# Mutating a minibinder against a glycosyltransferase

On the glycosyltransferase from Phnomibacter ginsenosidimutans, this 63-residue minibinder covers a surface of helices and adjoining loops, where aromatic and aliphatic side chains lie among charged ones. All structures and outcomes here are computed, so experiments might give different answers.

Target sequence: MFMFSGVLEEHKQPLVAYQLFKTIAQAAPGARMVFCGGGYLQPVIEQMAAADGLAAHVHCTGSIPKDEMKRHYQSAHFLLFQSKSEGWPKAVAESMFWGAIPVTREVSIVPEMLGQGERGILTKPNDAVAAMAERVLALWNDKAACQHMSTLCMEWSREFTLDKFEADLKKLI

Starting binder: MKITVEREGNRLRVILTEPDPKLLQIRVMMLVVNDELTGASEYRIVSVEEDGDRSIMILEERQ

Folding the sequences together gives this model.
């Protein structure tokens, strides 16, 4: 299962995420993708999926509650997220917390969050979609490596819980 | 990283100072996001203000 999370607007590049999924699906026929979020590109994604014969494999949810978002992150193997710019990349943080491996551009603090590729797949603006898909498929086809990277994401994210922070603060009060 | 804490009734005023602005941003963002995702702590984050090389967080006791 693959996912995108965020507004379906050009700066988040959900169409690049779609092209990446399309390329992956050619080599992984059981693959499915969900786009979580609303935006003016939703009908474009749906039209592209229909034209590509992928309408049964691609679902757009619109805006959904946190409980439903959690279920999507928990069931997803990868977050396909090629945003051009981020202040706070919350989708990356959320995906890592629930163990969906981020496939994200080297922007903002993302390289540091992913441990320079230790906890996800970092992409460059000039990477060909086929090259990105090849890196994703290598993990998809290696269940142990995929699960290990997912575990690294979840472990790293949990170093920043409020419980741990409160324990540190209580030592200072 | 340097942490300064003051209790203000049922709130804590926490100042985080970190020379590496990327590490500061990561820590603050991850605390906010993880609070929103779990909500299982004694405090909730009420506000965050970023001021150069520091962040000022207000935490409030949960009922």
């Amino acid at each position: 299962m693959f996912m995108f999370s965020g507004v379906l607007e050009e700066h988040k590049q959900p169409l690049v995420a779609y092209q990446l999924f399309k390329t992956i699906a050619q080599a992984a026929p059981g693959a499915r993708m969900v786009f979580c979020g609303g935006g003016y590109l939703q009908p474009v994604i749906e039209q592209m999926a229909a034209a590509d014969g992928l309408a049964a494999h691609v679902h757009c949810t619109g805006s959904i509650p946190k409980d439903e978002m959690k279920r999507h992150y928990q069931s997803a193997h990868f977050l396909l997220f090629q945003s051009k710019s981020e202040g706070w990349p919350k989708a990356v943080a959320e995906s890592m917390f629930w163990g969906a491996i981020p496939v994200t551009r080297e922007v903002s603090i993302v390289p540091e969050m992913l441990g320079q590729g230790e906890r996800g797949i970092l992409t460059k603006p000039n990477d060909a979609v086929a090259a990105m898909a090849e890196r994703v498929l290598a993990l998809w086809n290696d269940k142990a490596a995929c699960q290990h990277m997912s575990t690294l994401c979840m472990e790293w994210s949990r170093e920043f819980t409020l419980d741990k922070f409160e324990a540190d603060l209580k030592k200072l009060i | 990283m340097k942490i300064t804490v003051e209790r203000e009734g049922n709130r804590l005023r926490v100042i985080l100072t970190e020379p590496d602005p990327k590490l500061l941003q990561i820590r603050v963002m991850m605390l906010v996001v993880n609070d929103e995702l779990t909500g299982a702590s004694e405090y909730r984050i009420v506000s965050v203000e970023e001021d150069g090389d520091r962040s000022i967080m207000i935490l409030e006791e949960r009922q």

Each mutant is made from, and compared with, the working design, the best so far. Mutated positions are the binder's; residues written like W88 are the target's unless assigned to the binder.

## Mutant 1

Problem: R to K at position 7 alters a strand residue grazing I173. S to N at position 41 alters a loop residue that touches L162 and D163 and hydrogen-bonds to E166. What follows?

Solution: Predicted binding is about the same, and the working design stays. The lysine has no steady contact; the asparagine touches L162 and E166 without the hydrogen bond, which appears dispensable.

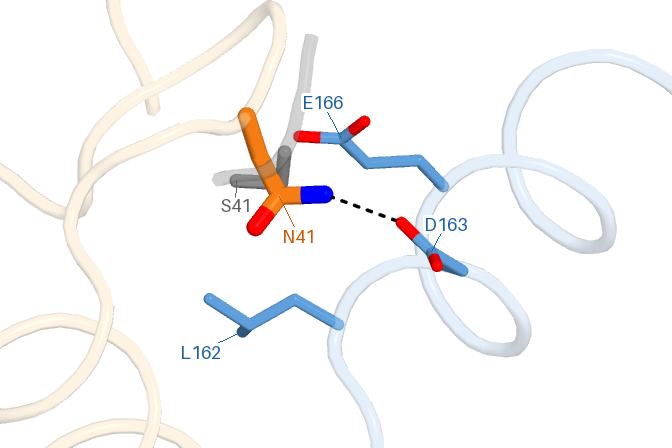
S to N at position 41 near L162, D163 and E166, with the old side chain gray, the new orange and target residues blue. Here and below, any dashes link polar atoms that lie close in one sampled model; the text goes by what most predictions agree on, which may be fewer bonds.

## Mutant 2

Problem: Q to Y at position 25 and N to F at position 34 change the binder's helix. The glutamine touches W88 and I109 and hydrogen-bonds to the G87 backbone; the asparagine touches F97 and bonds to the S157 and F160 backbones. How do rings fare?

Solution: The mutant is predicted to bind far more weakly and is dropped. Tyrosine keeps the G87 bond but loses I109. Phenylalanine touches more residues, but probably leaves backbone polar groups covered without partners.

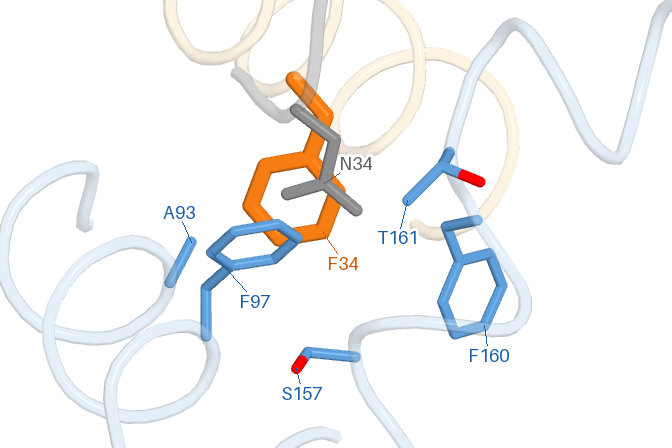
N to F at position 34, with A93, F97, S157, F160 and T161.

## Mutant 3

Problem: Take Q to M at position 25, L to V at position 31 and E to V at position 36. In the helix, the glutamine bonds to G87, the leucine meets F160, L162 and F165, and the glutamate pairs with K90. What is the effect?

Solution: It is predicted to bind more weakly and is set aside. Methionine keeps W88 and I109 without the G87 bond, position 31 loses F165, and position 36 merely touches K66. Lost packing and charge pairing may both contribute.

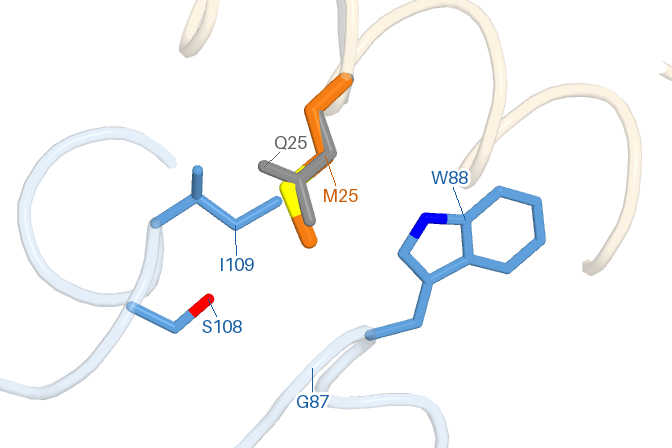
Q to M at position 25, with G87, W88, S108 and I109.

## Mutant 4

Problem: V to I at position 14 changes a strand contact with F165 and L169. It comes with L to A at position 31, beside F160, L162 and F165, and E to Q at position 36, the partner of K90. What happens?

Solution: The working design stays, as this mutant is predicted to bind more weakly. Isoleucine keeps both contacts, and glutamine hydrogen-bonds to K90 and, through its backbone, K66. Alanine only grazes F160, plausibly leaving a hydrophobic gap.

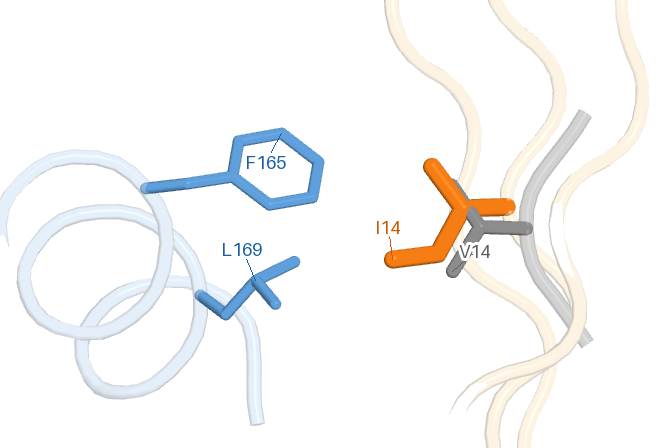
V to I at position 14, with F165 and L169.

## Mutant 5

Problem: N to D at position 34 charges the residue bonded to the S157 and F160 backbones. E to P at position 50 replaces a strand residue brushing W88. How does binding respond?

Solution: The mutant is predicted to bind more weakly and is discarded. Aspartate, unable to donate side-chain hydrogen bonds, loses both links and bonds to the L162 backbone instead. Proline makes no steady contact and may also disturb its strand.

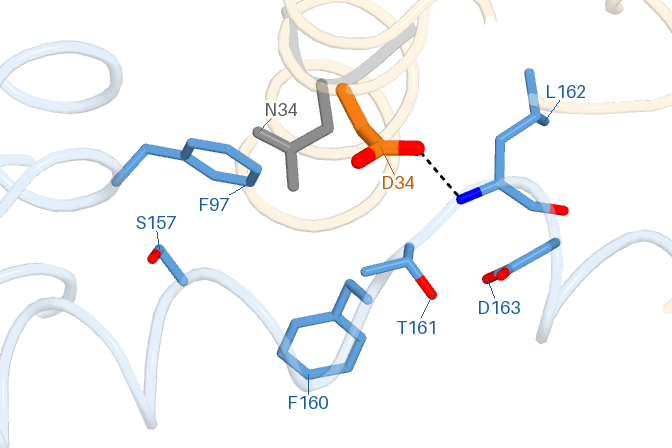
N to D at position 34, with F97, S157 and F160 through D163.

## Mutant 6

Problem: R to H at position 27 and D to S at position 35 replace helix residues touching F160 and L162, respectively. What does removing these charges do?

Solution: This mutant is predicted to bind more tightly and becomes the working design. Both contacts persist, and the binder's N34 gains another hydrogen bond to S157. Uncharged groups may suit these hydrophobic neighbors, though neither mutation is isolated.

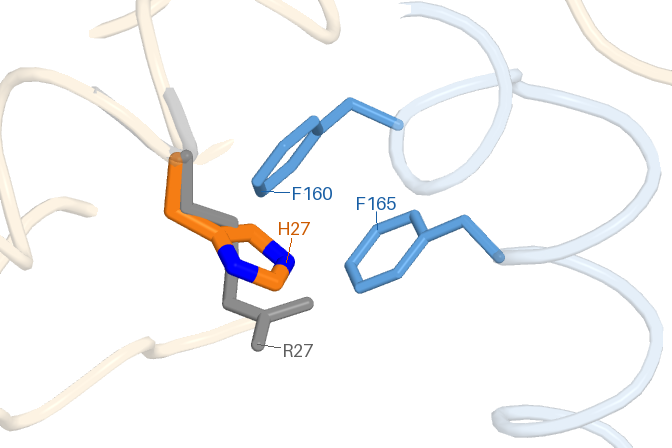
R to H at position 27, with F160 and F165.

## Mutant 7

Problem: K to N at position 22 replaces the helix lysine salt-bridged to E112. I to Y at position 26 replaces a residue against I109, E112, M113 and W156. What results?

Solution: It is predicted to bind far more weakly, with no reliable placement on the target, and is dropped. Lost charge pairing and crowding by tyrosine are possible causes.

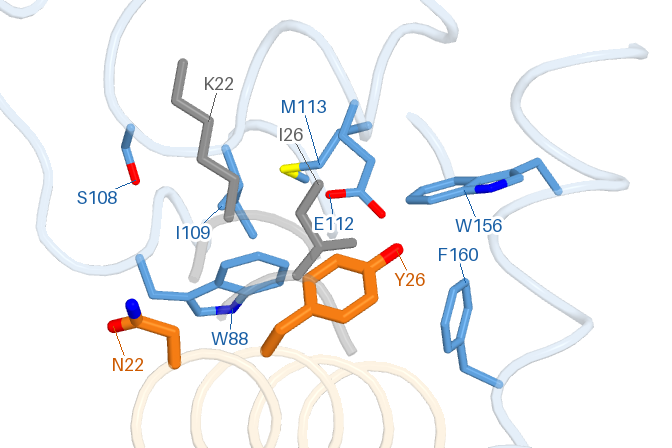
I to Y at position 26 and K to N at position 22, with W88, I109, E112, M113, W156 and F160.

## Mutant 8

Problem: V to D at position 5 changes a strand contact with L172 and I173. N to H at position 34 changes the residue bonded to S157 and F160. How does the pair fare?

Solution: The pair is predicted to bind far more weakly and is discarded. No dependable complex emerges; aspartate probably suits its nonpolar neighbors poorly, and histidine may not reproduce asparagine's bonds.

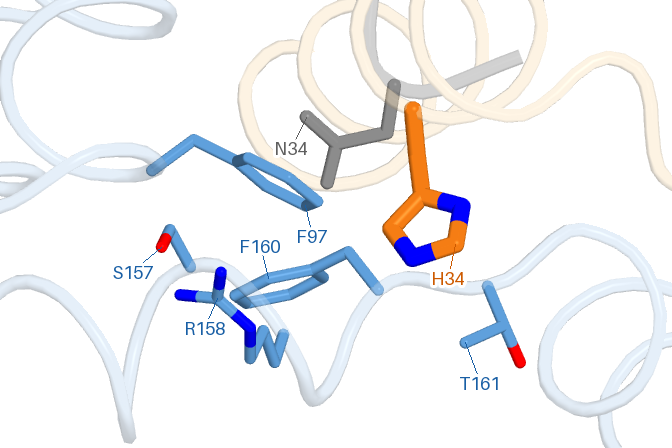
N to H at position 34, with F97, S157, R158, F160 and T161.

## Mutant 9

Problem: L to V at position 31 shortens a residue against F160 and F165, while T to H at position 38 enlarges a loop residue against F97. What is expected?

Solution: The working design stays, since the mutant is predicted to bind far more weakly. Valine keeps only F165, and histidine leaves F97 to graze D163. Losing two aromatic contacts likely matters.

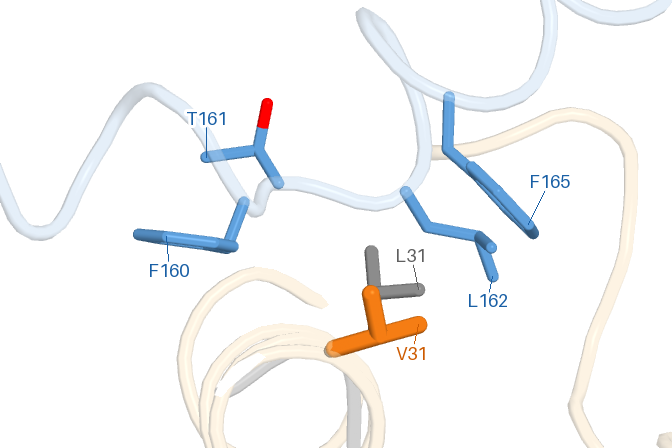
L to V at position 31, with F160, T161, L162 and F165.

## Mutant 10

Problem: Consider V to R at position 5, against L172 and I173; K to N at position 22, paired with E112; and E to S at position 50, brushing W88. What follows?

Solution: This mutant is predicted to bind far more weakly and is dropped. Arginine brings charge against L169 and I173, asparagine trades the salt bridge for a hydrogen bond, and serine makes no steady contact. The first two seem the likelier costs.

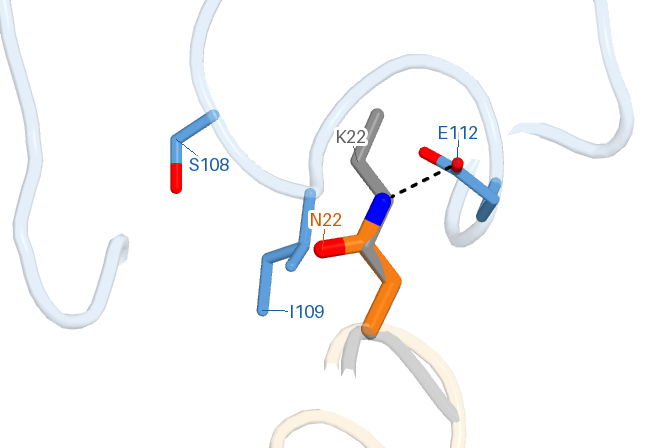
K to N at position 22, with S108, I109 and E112.

## Mutant 11

Problem: N to L at position 34 replaces the partner of S157 and F160, and E to W at position 36 replaces a glutamate now paired with K66. What do hydrophobic side chains do here?

Solution: Predicted to bind far more weakly, the mutant has no trustworthy pose and is set aside. Neither side chain can make the old polar links, which may explain the loss.

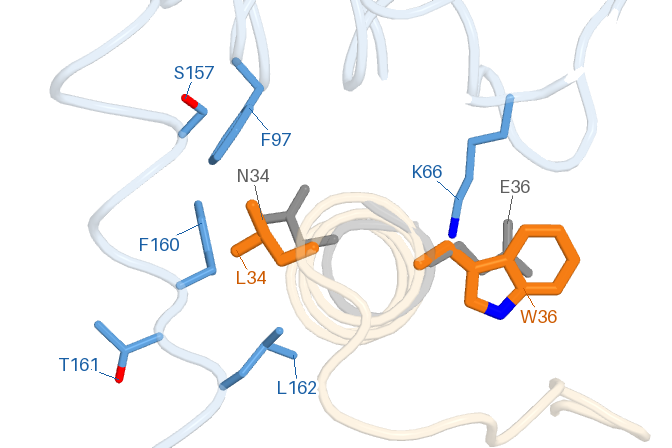
N to L at position 34 and E to W at position 36, with K66, F97, S157, F160, T161 and L162.

## Mutant 12

Problem: M to F at position 30 alters a helix residue among A93, W156, S157 and F160. S to D at position 41 adds charge beside L162. What happens?

Solution: It is predicted to bind far more weakly and is discarded. Its placement is uncertain, but the rigid ring may fit poorly, and aspartate may repel nearby D163 and E166.

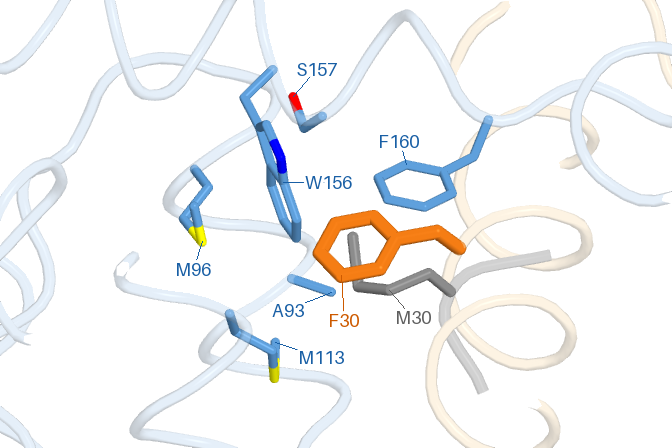
M to F at position 30, with A93, M96, M113, W156, S157 and F160.

## Mutant 13

Problem: M to Q at position 29 changes a helix residue touching W88, P89, I109 and M113. It accompanies M to F at position 30, beside A93, W156, S157 and F160. How does this combination fare?

Solution: The combination is predicted to bind far more weakly and is dropped. Glutamine keeps only W88. Phenylalanine adds W88 and M113, but neighboring binder residues lose contacts with both, suggesting that the ring displaces them.

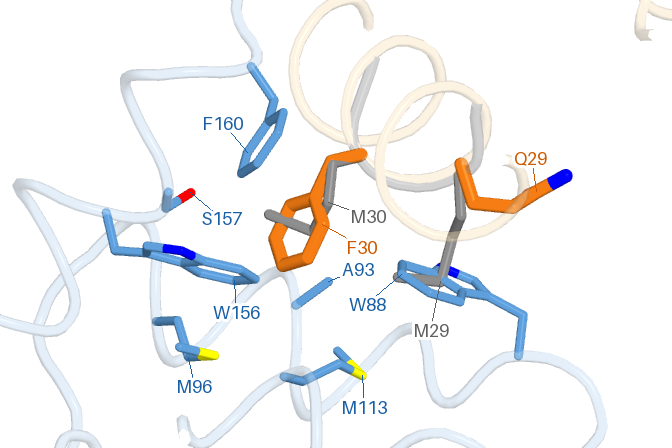
M to F at position 30 and M to Q at position 29, with W88, A93, M96, M113, W156, S157 and F160.

## Mutant 14

Problem: Take V to A at position 5, against L172 and I173; S to L at position 35, against L162; and L to T at position 37, against E94 and F97. What is the net effect?

Solution: The mutant is predicted to bind more weakly and is not kept. Leucine retains L162, and threonine meets F97 and W98. Alanine only brushes L169, so thinner strand packing may be responsible.

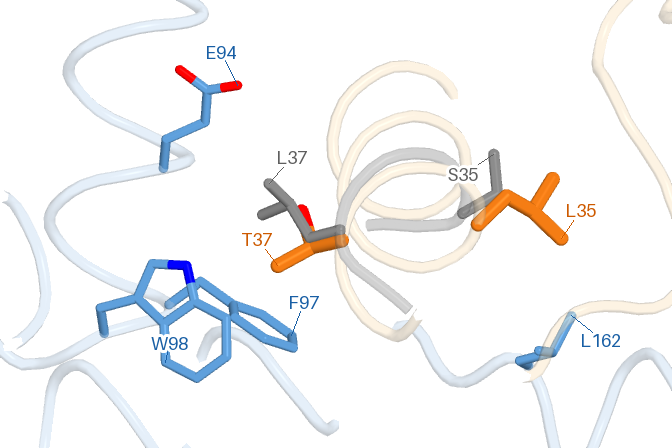
L to T at position 37 and S to L at position 35, with E94, F97, W98 and L162.

## Mutant 15

Problem: Q to E at position 25 charges the residue that touches W88 and I109 and bonds to G87. A to K at position 40 changes a loop residue grazing D163. What results?

Solution: Predicted to bind more tightly, this becomes the working design. Glutamate keeps W88 and I109 but loses the G87 bond, and lysine still only grazes D163. The contacts do not explain the gain.

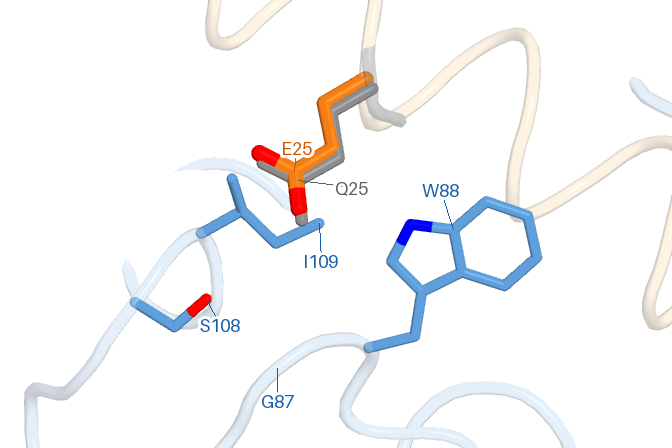
Q to E at position 25, with G87, W88, S108 and I109.

## Mutant 16

Problem: P to D at position 19 changes a loop residue without steady contact. With it come M to E at position 29, against W88, P89, I109 and M113, and L to Q at position 37, against E94 and F97. How do polar replacements fare?

Solution: The mutant is predicted to bind more tightly, and all three mutations carry forward. Aspartate has no steady contact, and glutamate keeps only W88. Glutamine touches F97 and hydrogen-bonds to W98, a plausible but unisolated benefit. Position 29 can apparently spare contacts, pointing to phenylalanine as mutant 13's likelier problem.

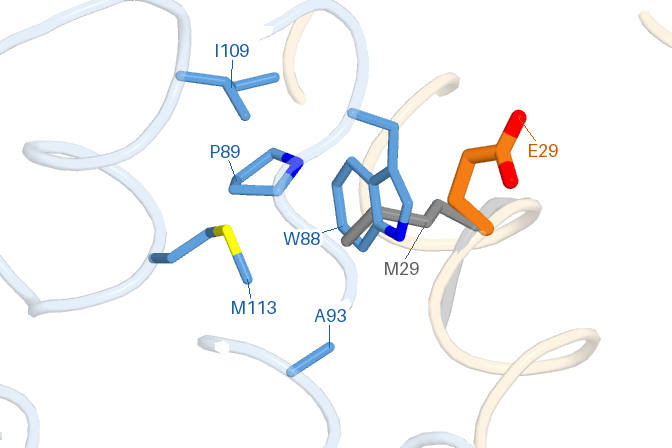
M to E at position 29, with W88, P89, A93, I109 and M113.

## Mutant 17

Problem: K to E at position 22 reverses the charge paired with E112. E to D at position 25 shortens a residue against W88 and I109. What follows?

Solution: The working design stays, because this one is predicted to bind more weakly. The new glutamate probably repels E112, while aspartate loses I109 and scarcely reaches W88.

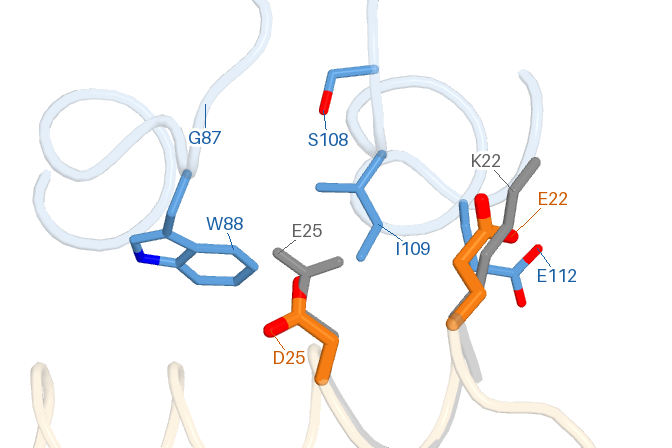
K to E at position 22 and E to D at position 25, with G87, W88, S108, I109 and E112.

## Mutant 18

Problem: V to I at position 5, against L172 and I173, and K to R at position 22, paired with E112, both preserve side-chain character. What is expected?

Solution: It is predicted to bind more weakly and is dropped. Arginine keeps the salt bridge, isoleucine exchanges I173 for L169, and the binder's E25 loses I109. Shape may matter alongside chemistry, though the contacts give no clear cause.

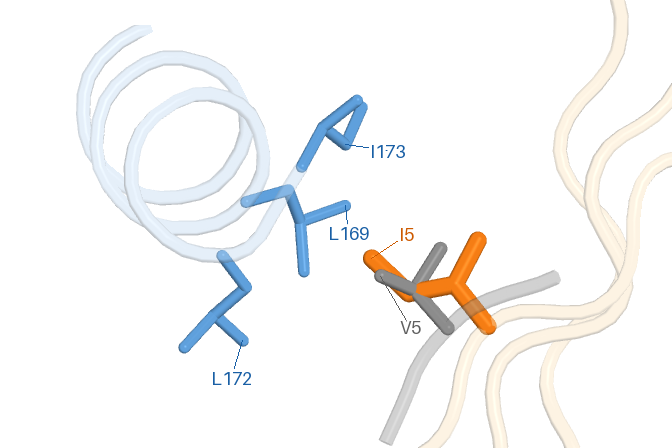
V to I at position 5, with L169, L172 and I173.

## Mutant 19

Problem: Consider E to R at position 25, against W88 and I109; I to D at position 26, against I109, E112, W156 and F160; and L to D at position 31, against F160, T161 and F165. What happens?

Solution: This mutant is predicted to bind far more weakly, without a credible pose, and is discarded. Burying two aspartates against largely hydrophobic surface is probably costly; arginine's share is unknown.

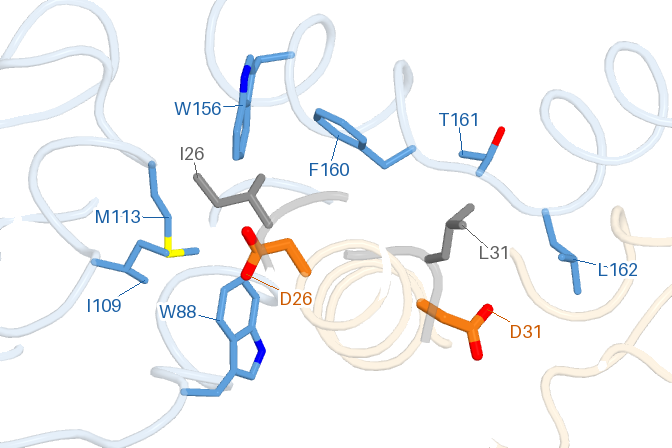
I to D at position 26 and L to D at position 31, laid onto the working design's pose, with W88, I109, M113, W156, F160, T161 and L162.

## The resulting design

Mutant 16, which includes the mutations of mutants 6 and 15, is the overall best. It has a confidently modelled interface and is predicted to bind far more tightly than the starting binder.

Final binder: MKITVEREGNRLRVILTEDDPKLLEIHVEMLVVNSEQTGKSEYRIVSVEEDGDRSIMILEERQ

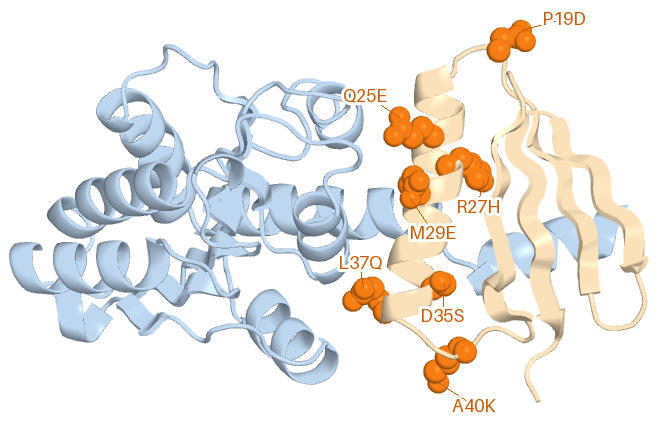
The whole final complex, target pale blue and binder pale orange, with side chains that differ from the start as orange spheres.

## What this target wants

The predictions favor a helix that lays the binder's I26, M30 and L31 across the target's W156, F160 and F165 patch, while the binder's V5 and V14 cover F165, L169, L172 and I173. They favor asparagine at position 34 for hydrogen bonds to the S157 and F160 backbones, lysine at 22 for E112, and glutamate at 36 for K66 and K90. Polar residues suit positions 25, 27, 29, 35 and 37, including a glutamine at 37 that reaches W98.

Because mutations always come in groups, individual effects remain inferences. The predictions argue against rings at positions 26, 30 and 34, shorter or charged side chains at 5 and 31, and negative charge facing E112.